# Designing a nanobody against an Oceanospirillum WGR domain-containing protein

The target is a WGR domain-containing protein from Oceanospirillum: MIVRWQNEHDYCLVHIHQDMFGDWLLTKAWGQIGTQFGGLTHSLMESYDEAVTLMESIGTVQESRGMKRILQLDDQEKAADLFSDLIKSGEIQPS

The starting nanobody, numbered sequentially like the target: EVQLLESGGGEVQPGGSLRLSCAASGFTFRYTILSWYRQAPGKQREWVSTIVTEYLIFYAESVKGRFTISRDNAKNTLYLQMSSLRAEDTAVYYCAKHPGEIGFDFNSNVDYWGQGTLVTVKP

Computed backbone of the complex, before any changes:
């Protein structure tokens, strides 16, 4: 699952995936659109339901800041492809 | 208690190769964001590379294509494979453990530093 919020200036991206050991992981990335400013968190989740609960909590905060959910993709293969594309596009890149 | 212990430093000729190791303990290794930094004499410590997952890896531009970060989760060991070494790569190399959060400048949010291992590239 991948979810993206943004406004004219800022973005927030959440990726929930299960690794090859069956562990659930949540990666949150945020920053200013078109810059290298931002950061990420990478977290082990106890379950898929815990990951979704945290994602919805993040979404509530983003929406209270006037950001809009512009993308949600639940298909694991398509979500992985989009996450890879965002890394390649440089929206999440080191300085 | 978190421990990070670097090894594998030494003297090498220009164009040579070294592999650095960082033996880690006291935390859940496979989920932890880990990095290499270096500090040349009289200079500020600079970021070299960060591994978040096997498919989410970052490199400083100065080392991209020459250095490879990796880890062995079974051995709790972080690696830096260095090749095509140059005189400017001479530095003390540190491994570092991050919390679950990092900035994209990679210059903040280090929980623990290793003691360092010296790499000298002879002129």
């Amino acid at each position: 699952m991948i979810v993206r919020w943004q406004n004219e200036h800022d973005y927030c991206l959440v990726h929930i995936h299960q690794d090859m050991f069956g562990d659930w992981l949540l990666t949150k990335a945020w920053g200013q659109i078109g810059t290298q400013f931002g950061g990420l968190t990478h977290s082990l989740m106890e379950s898929y339901d815990e990951a979704v609960t945290l994602m919805e909590s993040i979404g509530t905060v983003q929406e209270s800041r006037g950001m809009k959910r512009i993308l949600q993709l639940d298909d694991q293969e398509k979500a992985a492809d989009l996450f890879s594309d965002l890394i390649k596009s440089g929206e999440i890149q080191p300085s | 208690e978190v421990q990070l212990l670097e090894s594998g430093g030494g003297e090498v000729q220009p164009g040579g190769s070294l592999r650095l190791s960082c033996a880690a303990s006291g935390f859940t290794f496979r989920y932890t964001i880990l990095s290499w930094y270096r500090q040349a004499p009289g200079k500020q410590r600079e970021w070299v590379s960060t591994i978040v997952t096997e498919y989410l890896i970052f490199y400083a531009e100065s080392v991209k294509g020459r250095f490879t970060i990796s880890r062995d989760n079974a051995k709790n060991t972080l690696y830096l494979q260095m090749s095509s070494l140059r005189a400017e790569d001479t530095a003390v190399y540190y491994c570092a453990k991050h919390p679950g959060e990092i900035g994209f400048d990679f210059n903040s949010n280090v929980d623990y530093w290793g003691q360092g291992t010296l790499v000298t590239v002879k002129p």

All structures and outcomes here are computational predictions, and none has been measured by experiment.

## CDR3 along the target strand

Relative to the starting design, our first parent, would F104L/D105N be expected to raise or lower binding? Neither; it would likely leave predicted binding unchanged. Binder F104 forms backbone hydrogen bonds with target G38 and S95 and rests against G38, G39, L40 and I92. Leucine, also hydrophobic, keeps these contacts. N105 adds a backbone hydrogen bond to target S95, without evident benefit. The parent stays.

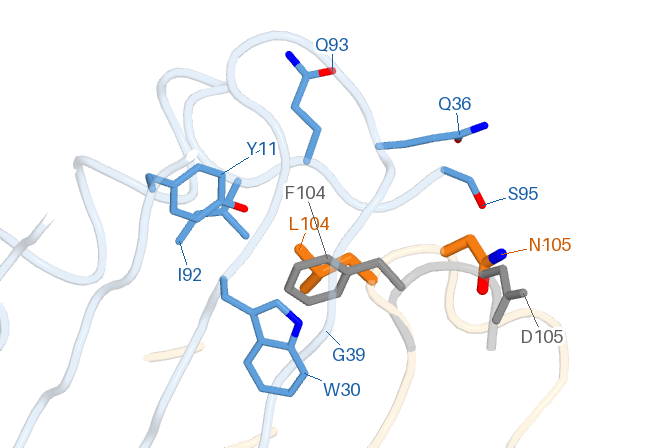
F104L/D105N near target G39, I92 and S95, with old side chains gray, new ones orange and target residues blue. Only one of the repeated predictions is pictured each time, with dashes for its possible hydrogen bonds; the description keeps to bonds found in a majority of the models.

Is it true that Y31W/F104W would impair recognition of the target? True; predicted recognition falls sharply. Binder Y31 hydrogen-bonds to target D23 and lies against L25 and L44. Tryptophan removes its hydroxyl and adds bulk at both sites, which may spoil the fit, but the variant has no reliable modeled placement to check.

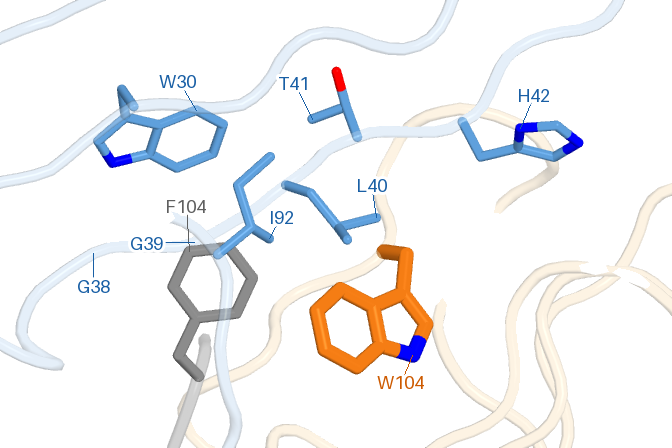
F104W laid onto the parent's pose, near target G38, G39, L40 and I92.

Is predicted binding impaired by F104L/F106W? Yes, severely, and the binding mode becomes uncertain. In the parent, binder F106 sits against target P94. Since L104 is tolerated alongside N105, the larger ring at 106 is the likelier cause.

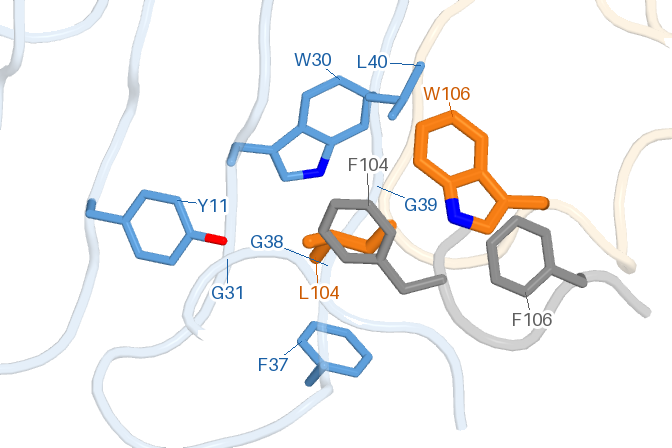
F104L/F106W overlaid on the parent's pose, with target Y11, W30, F37 and L40.

Would F104M/D105Y be expected to raise or lower binding? Lower it greatly, most likely. Flexible methionine replaces the binder's ring over target G38 and G39, while bulky tyrosine replaces an aspartate that only grazes target S95. No dependable complex emerges, so either change could be responsible.

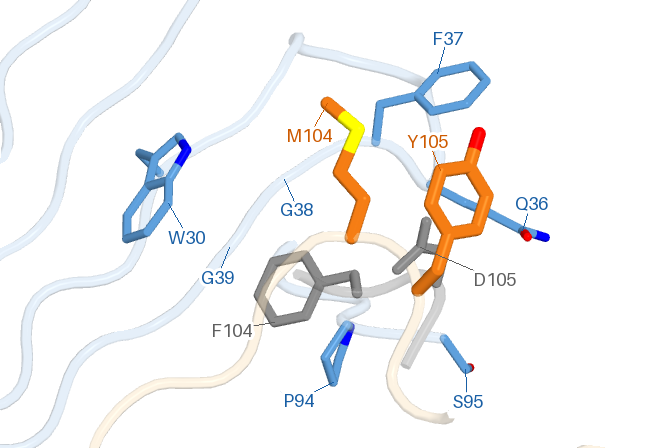
F104M/D105Y near target W30, G38, G39, P94 and S95.

## The loops around target L40, H42 and D23

T53N/Y59F would impair recognition: true or false? False; predicted recognition stays steady. Binder position 53 only brushes the target as either threonine or asparagine, and position 59 gives up a marginal contact with target P94. Binder Y55 gains a backbone hydrogen bond to target S84, but the changes are not kept.

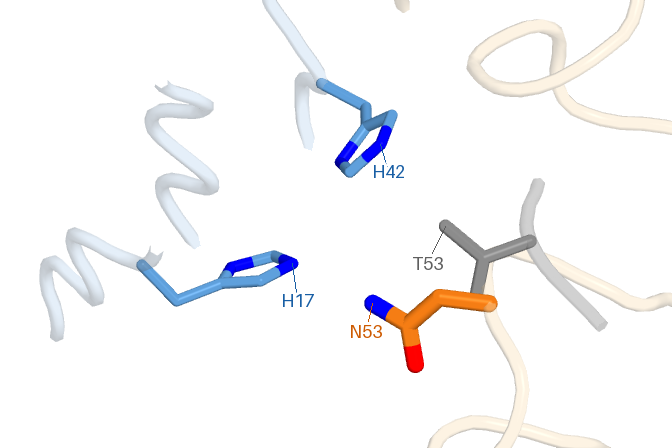
T53N beside target H17 and H42.

Does I102R/G103T impair binding in the model? Yes, predicted binding is weaker. Binder I102 pairs its backbone with target L40 and packs against it. R102 instead pairs with target L44 and forms a salt bridge with E50, while T103 hydrogen-bonds to target S43. The loop slides along the strand, so binder F104 pairs with target H42 rather than G38. The new polar contacts apparently do not repay the loss of the original alignment.

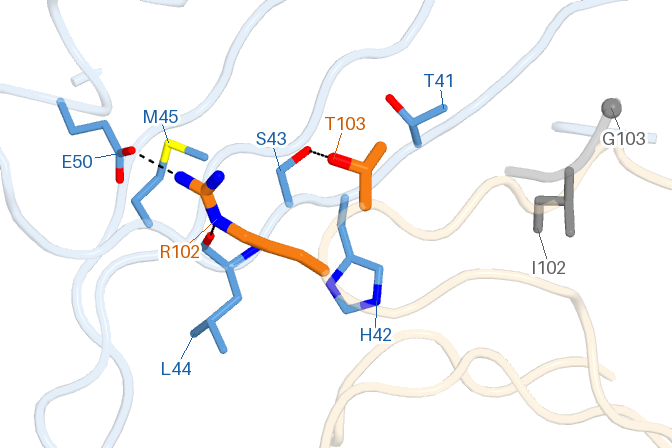
I102R/G103T near target S43, L44 and E50, with the parent laid onto the new pose.

Relative to the parent, is Y31K/F104S predicted to raise or lower binding? Lower it, most likely by a wide margin. The complex becomes too uncertain to interpret. Lysine and serine are probably poor substitutes for the binder's aromatic rings, which cover target L25 and L44 at one site and L40 and I92 at the other.

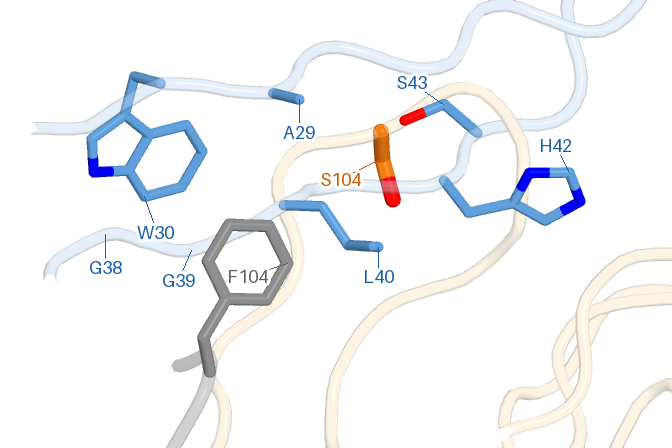
F104S placed on the parent's pose, near target W30, G38, G39 and L40.

Is it true that R30Q/G103F would harm recognition? True; modeled recognition suffers badly, with no trustworthy pose. Neutral glutamine cannot keep binder R30's salt bridge to target D23. Phenylalanine may also crowd the strand, where binder G103 lies close to target G38 and G39.

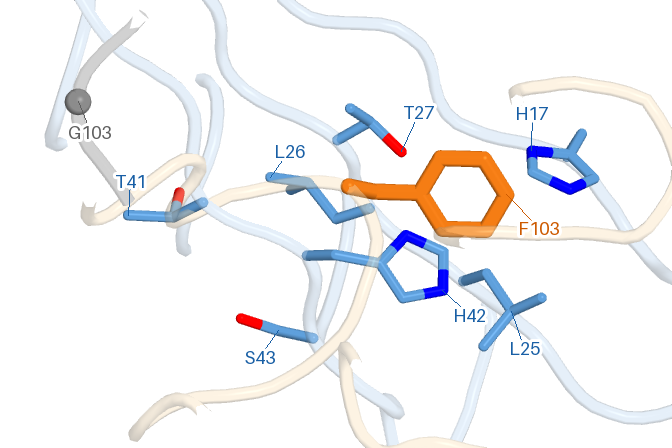
G103F laid onto the parent's pose, with target L25, T27, T41 and H42.

Is modeled binding impaired by L56I/I102V? Not at all; it is predicted to be greatly enhanced. Binder L56 touches F83 and I87 on the target helix, and isoleucine, branching nearer the backbone, also reaches T27 on a target strand. The smaller V102 stops packing against target L40 but keeps their backbone pairing.

Elsewhere, binder T53, Y55 and F58 settle against target H17, A80 and I92, respectively, while packing on target P94 is lost. A snugger CDR2 fit between helix and sheet may explain the gain, though neither change is tested alone. This variant becomes the parent.

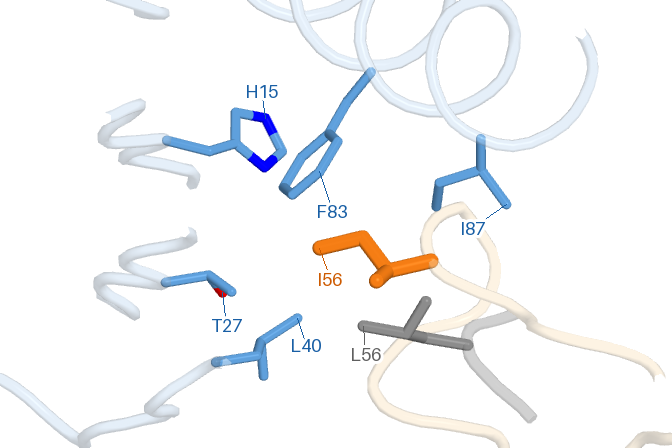
L56I among target T27, L40, F83 and I87.

## Backbone pairing from target G38 to H42

Would G103N/F104V be expected to raise or lower binding relative to this parent? Lower it substantially, most likely. Binder V104 keeps the backbone bond to target G38 but no longer reaches L40, I92 or Q93 as phenylalanine does. N103 adds little contact, and binder T53 leaves target H17. Valine seems too short for this site.

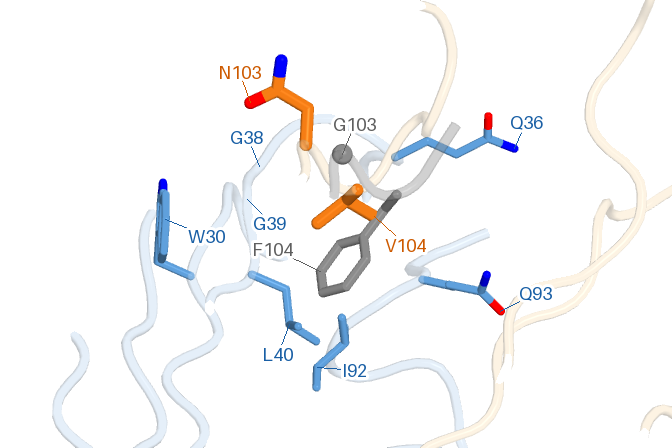
G103N/F104V near target G38, G39, L40, I92 and Q93.

G100P/V102I would impair recognition: true or false? False; recognition is predicted to hold steady. Binder positions 100 and 102 keep their backbone bonds to target H42 and L40. Restoring I102 at no apparent cost hints that L56I drives the earlier gain, although the accompanying proline clouds the comparison. The parent is retained.

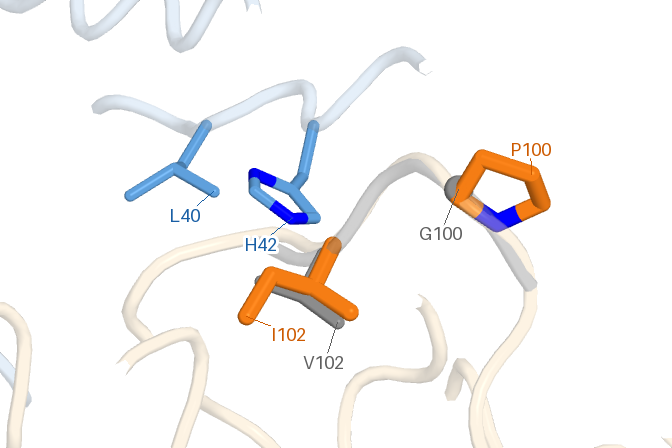
G100P/V102I beside target L40 and H42.

Does T53I/G100T impair binding in the model? No, predicted binding is enhanced. Binder position 53 still lies against target H17, and position 100 still pairs with the backbone of target H42. The new contacts come from binder Y55, which now packs against target H15 and hydrogen-bonds to it. Isoleucine may seat CDR2 better, and threonine may steady CDR3 by being less flexible than glycine. Both changes carry forward into the new parent.

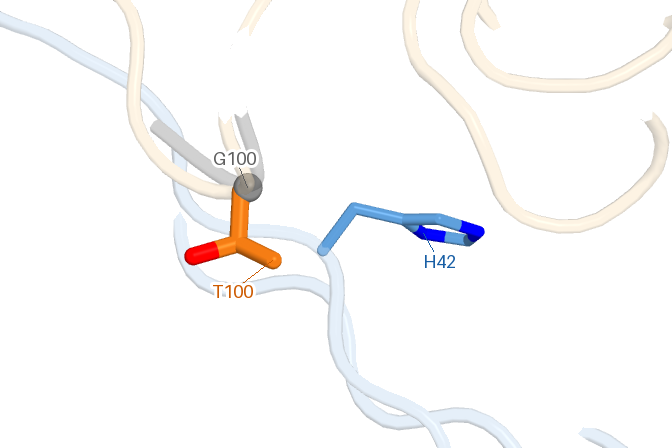
G100T beside target H42.

Is R30E/E101I expected to raise or lower binding relative to that parent? Lower it sharply, most likely. Binder R30 leans on target F21 and forms a salt bridge with D23, whereas E30 holds no lasting contact, plausibly because like charges repel. The binder adopts a different pose, with position 101 meeting target Q72 instead of T41.

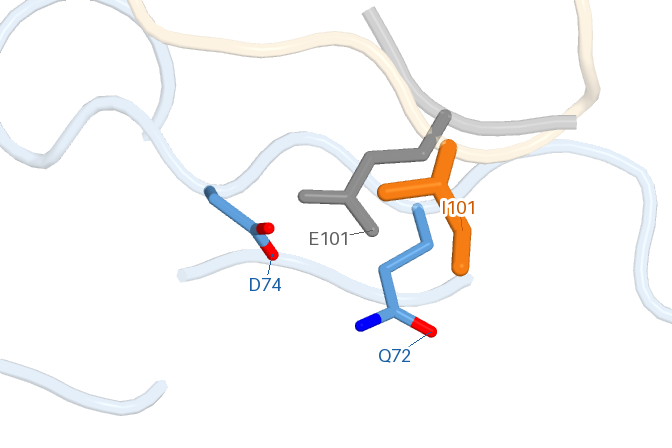
E101I near target Q72 and D74, with the parent laid onto the new pose.

## Target H15 and H17, and the patch around I92

Is it true that I53T/F104L would impair recognition? True, and the predicted loss is large. Binder T53 still touches target H17, but L104 loses target I92 and Q93. CDR2 also loosens: Y55 loses its hydrogen bond to target H15, I56 leaves target I87, and F58 leaves target Q93. Because leucine is tolerated in the first variant, suspicion falls on I53T or the combination.

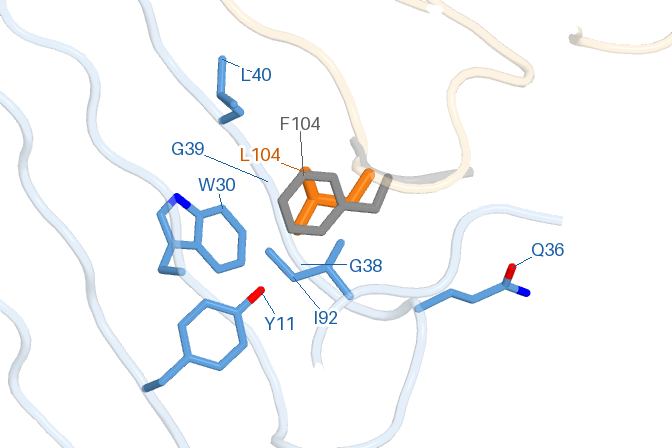
F104L near target G38, G39, L40 and I92.

Is computed binding impaired by Y55H/F104L? No, it is predicted to be preserved. Histidine, another polar aromatic, keeps binder Y55's hydrogen bond to target H15 and its packing against H15 and A80, and also touches H17. Here L104 retains target I92, which strengthens the case against I53T in the previous variant. The parent stays.

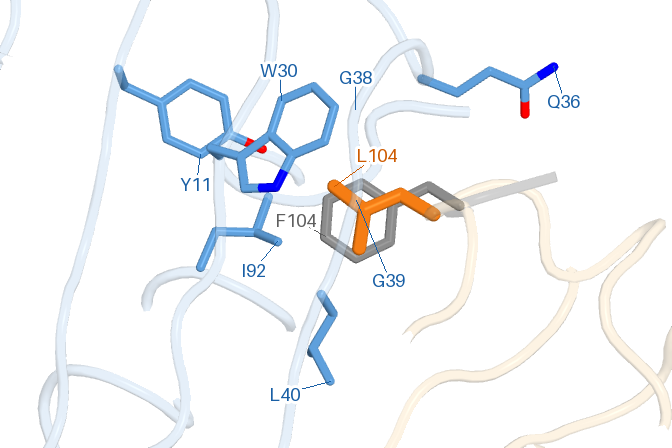
F104L with target Y11, W30, L40 and I92.

## CDR2 between the target's sheet and helix

Would I33L/I56T be expected to raise or lower binding? Lower it greatly, in the prediction. Binder L33 only skims target H42, which I33 contacts firmly. The smaller, polar T56 keeps target F83 but loses T27 and I87, suggesting that this site needs hydrophobic bulk. Hydrogen bonds from binder Y55 to target H15 and binder T100 to target H42 also disappear. Either change may contribute.

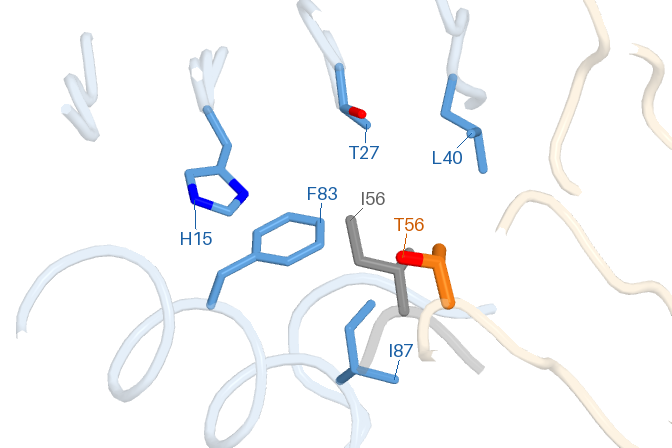
I56T among target T27, F83 and I87.

I53T/F106N would impair recognition: true or false? True; computed recognition drops steeply, and the binder finds no convincing placement. In the parent, binder I53 rests on target H17, while F106 scarcely reaches target Q93. This again implicates I53T, although F106 might support the shape of CDR3 in a way that target contacts do not reveal.

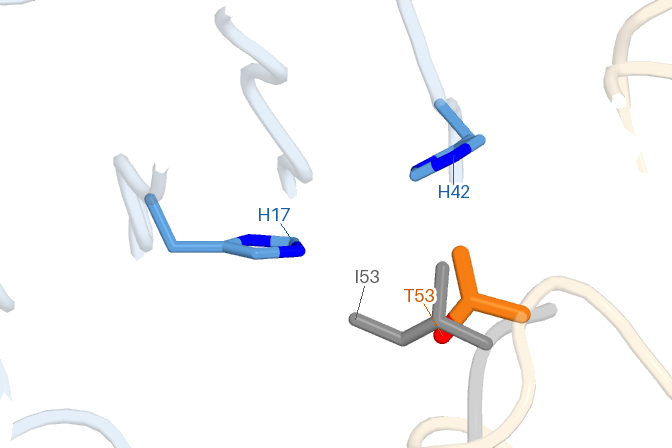
I53T beside target H17 and H42.

Does Y55L/I57R impair predicted binding? Yes, heavily. Binder L55 keeps target A80 and gains a backbone hydrogen bond to S84, but lacks the ring and hydroxyl with which tyrosine can engage H15. Binder position 57 stays peripheral as arginine, and neighboring I56 loses target T27. Losing the hold on the sheet is a plausible cause.

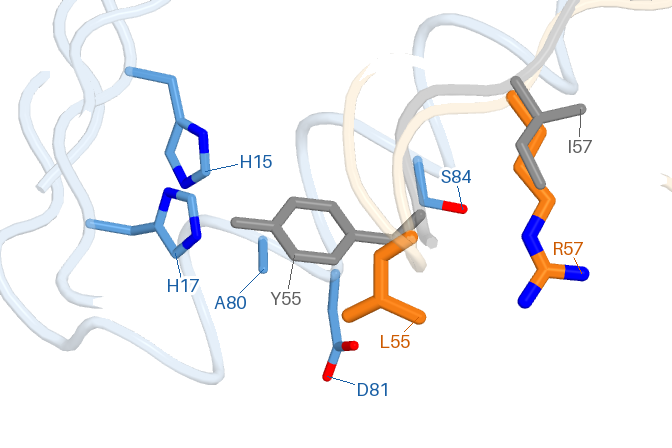
Y55L/I57R near target H15, H17, A80 and S84.

Relative to the parent, would F58Y/F106I be expected to raise or lower binding? Lower it markedly, most likely, leaving no reliable pose. Binder F58 nestles among target L40, I87, I92 and Q93, a largely nonpolar setting that may not accept a hydroxyl. Yet every variant altering binder F106 fares badly, so tyrosine cannot take sole blame.

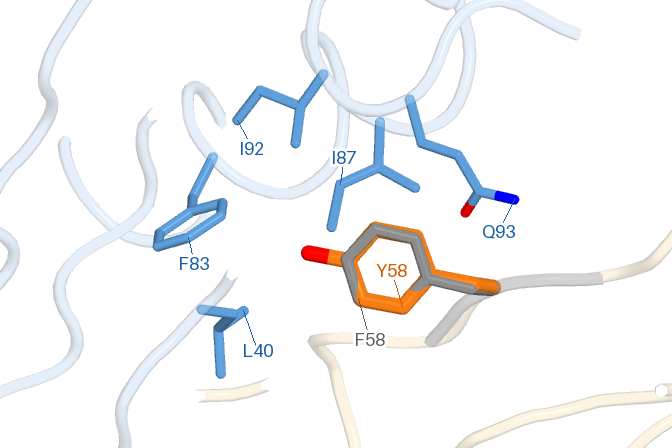
F58Y overlaid on the parent's pose, among target L40, I87, I92 and Q93.

## The whole interface

The best design carries T53I/L56I/G100T/I102V and is predicted to bind far better than the start: EVQLLESGGGEVQPGGSLRLSCAASGFTFRYTILSWYRQAPGKQREWVSTIVIEYIIFYAESVKGRFTISRDNAKNTLYLQMSSLRAEDTAVYYCAKHPTEVGFDFNSNVDYWGQGTLVTVKP

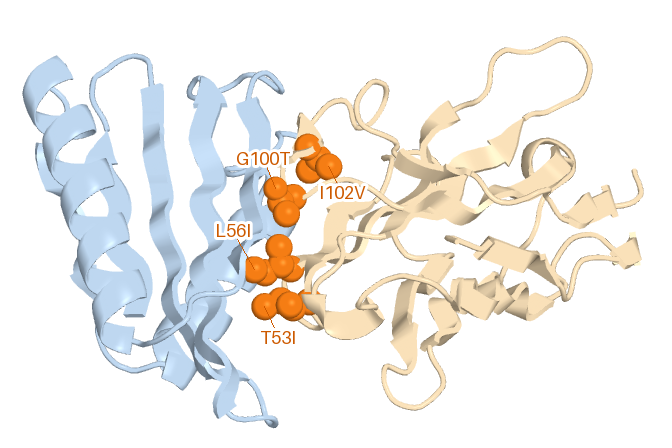
The final complex, with the target pale blue, the binder pale orange and side chains that differ from the start as orange spheres.

The predictions favor a CDR3 whose positions 100, 102 and 104 pair with the backbone of target H42, L40 and G38. Threonine suits 100, valine or isoleucine suits 102, and phenylalanine suits 104, where leucine is sometimes tolerated.

In CDR2, they favor isoleucine at 53 against target H17 and at 56 against target T27, F83 and I87. A hydrogen-bonding aromatic at 55, tyrosine or histidine, engages target H15, and phenylalanine at 58 covers target L40, I87 and I92. In CDR1, they favor keeping the positive R30 and the hydroxyl-bearing Y31 beside target D23, with I33 against target H42.

They disfavor a negative charge at binder position 30, a small polar residue at 56, a short side chain at 104, and replacement of G103 or F106. Each of these cautions is inferred from paired changes. Overall, the models reward close hydrophobic packing that leaves the strand pairing in place.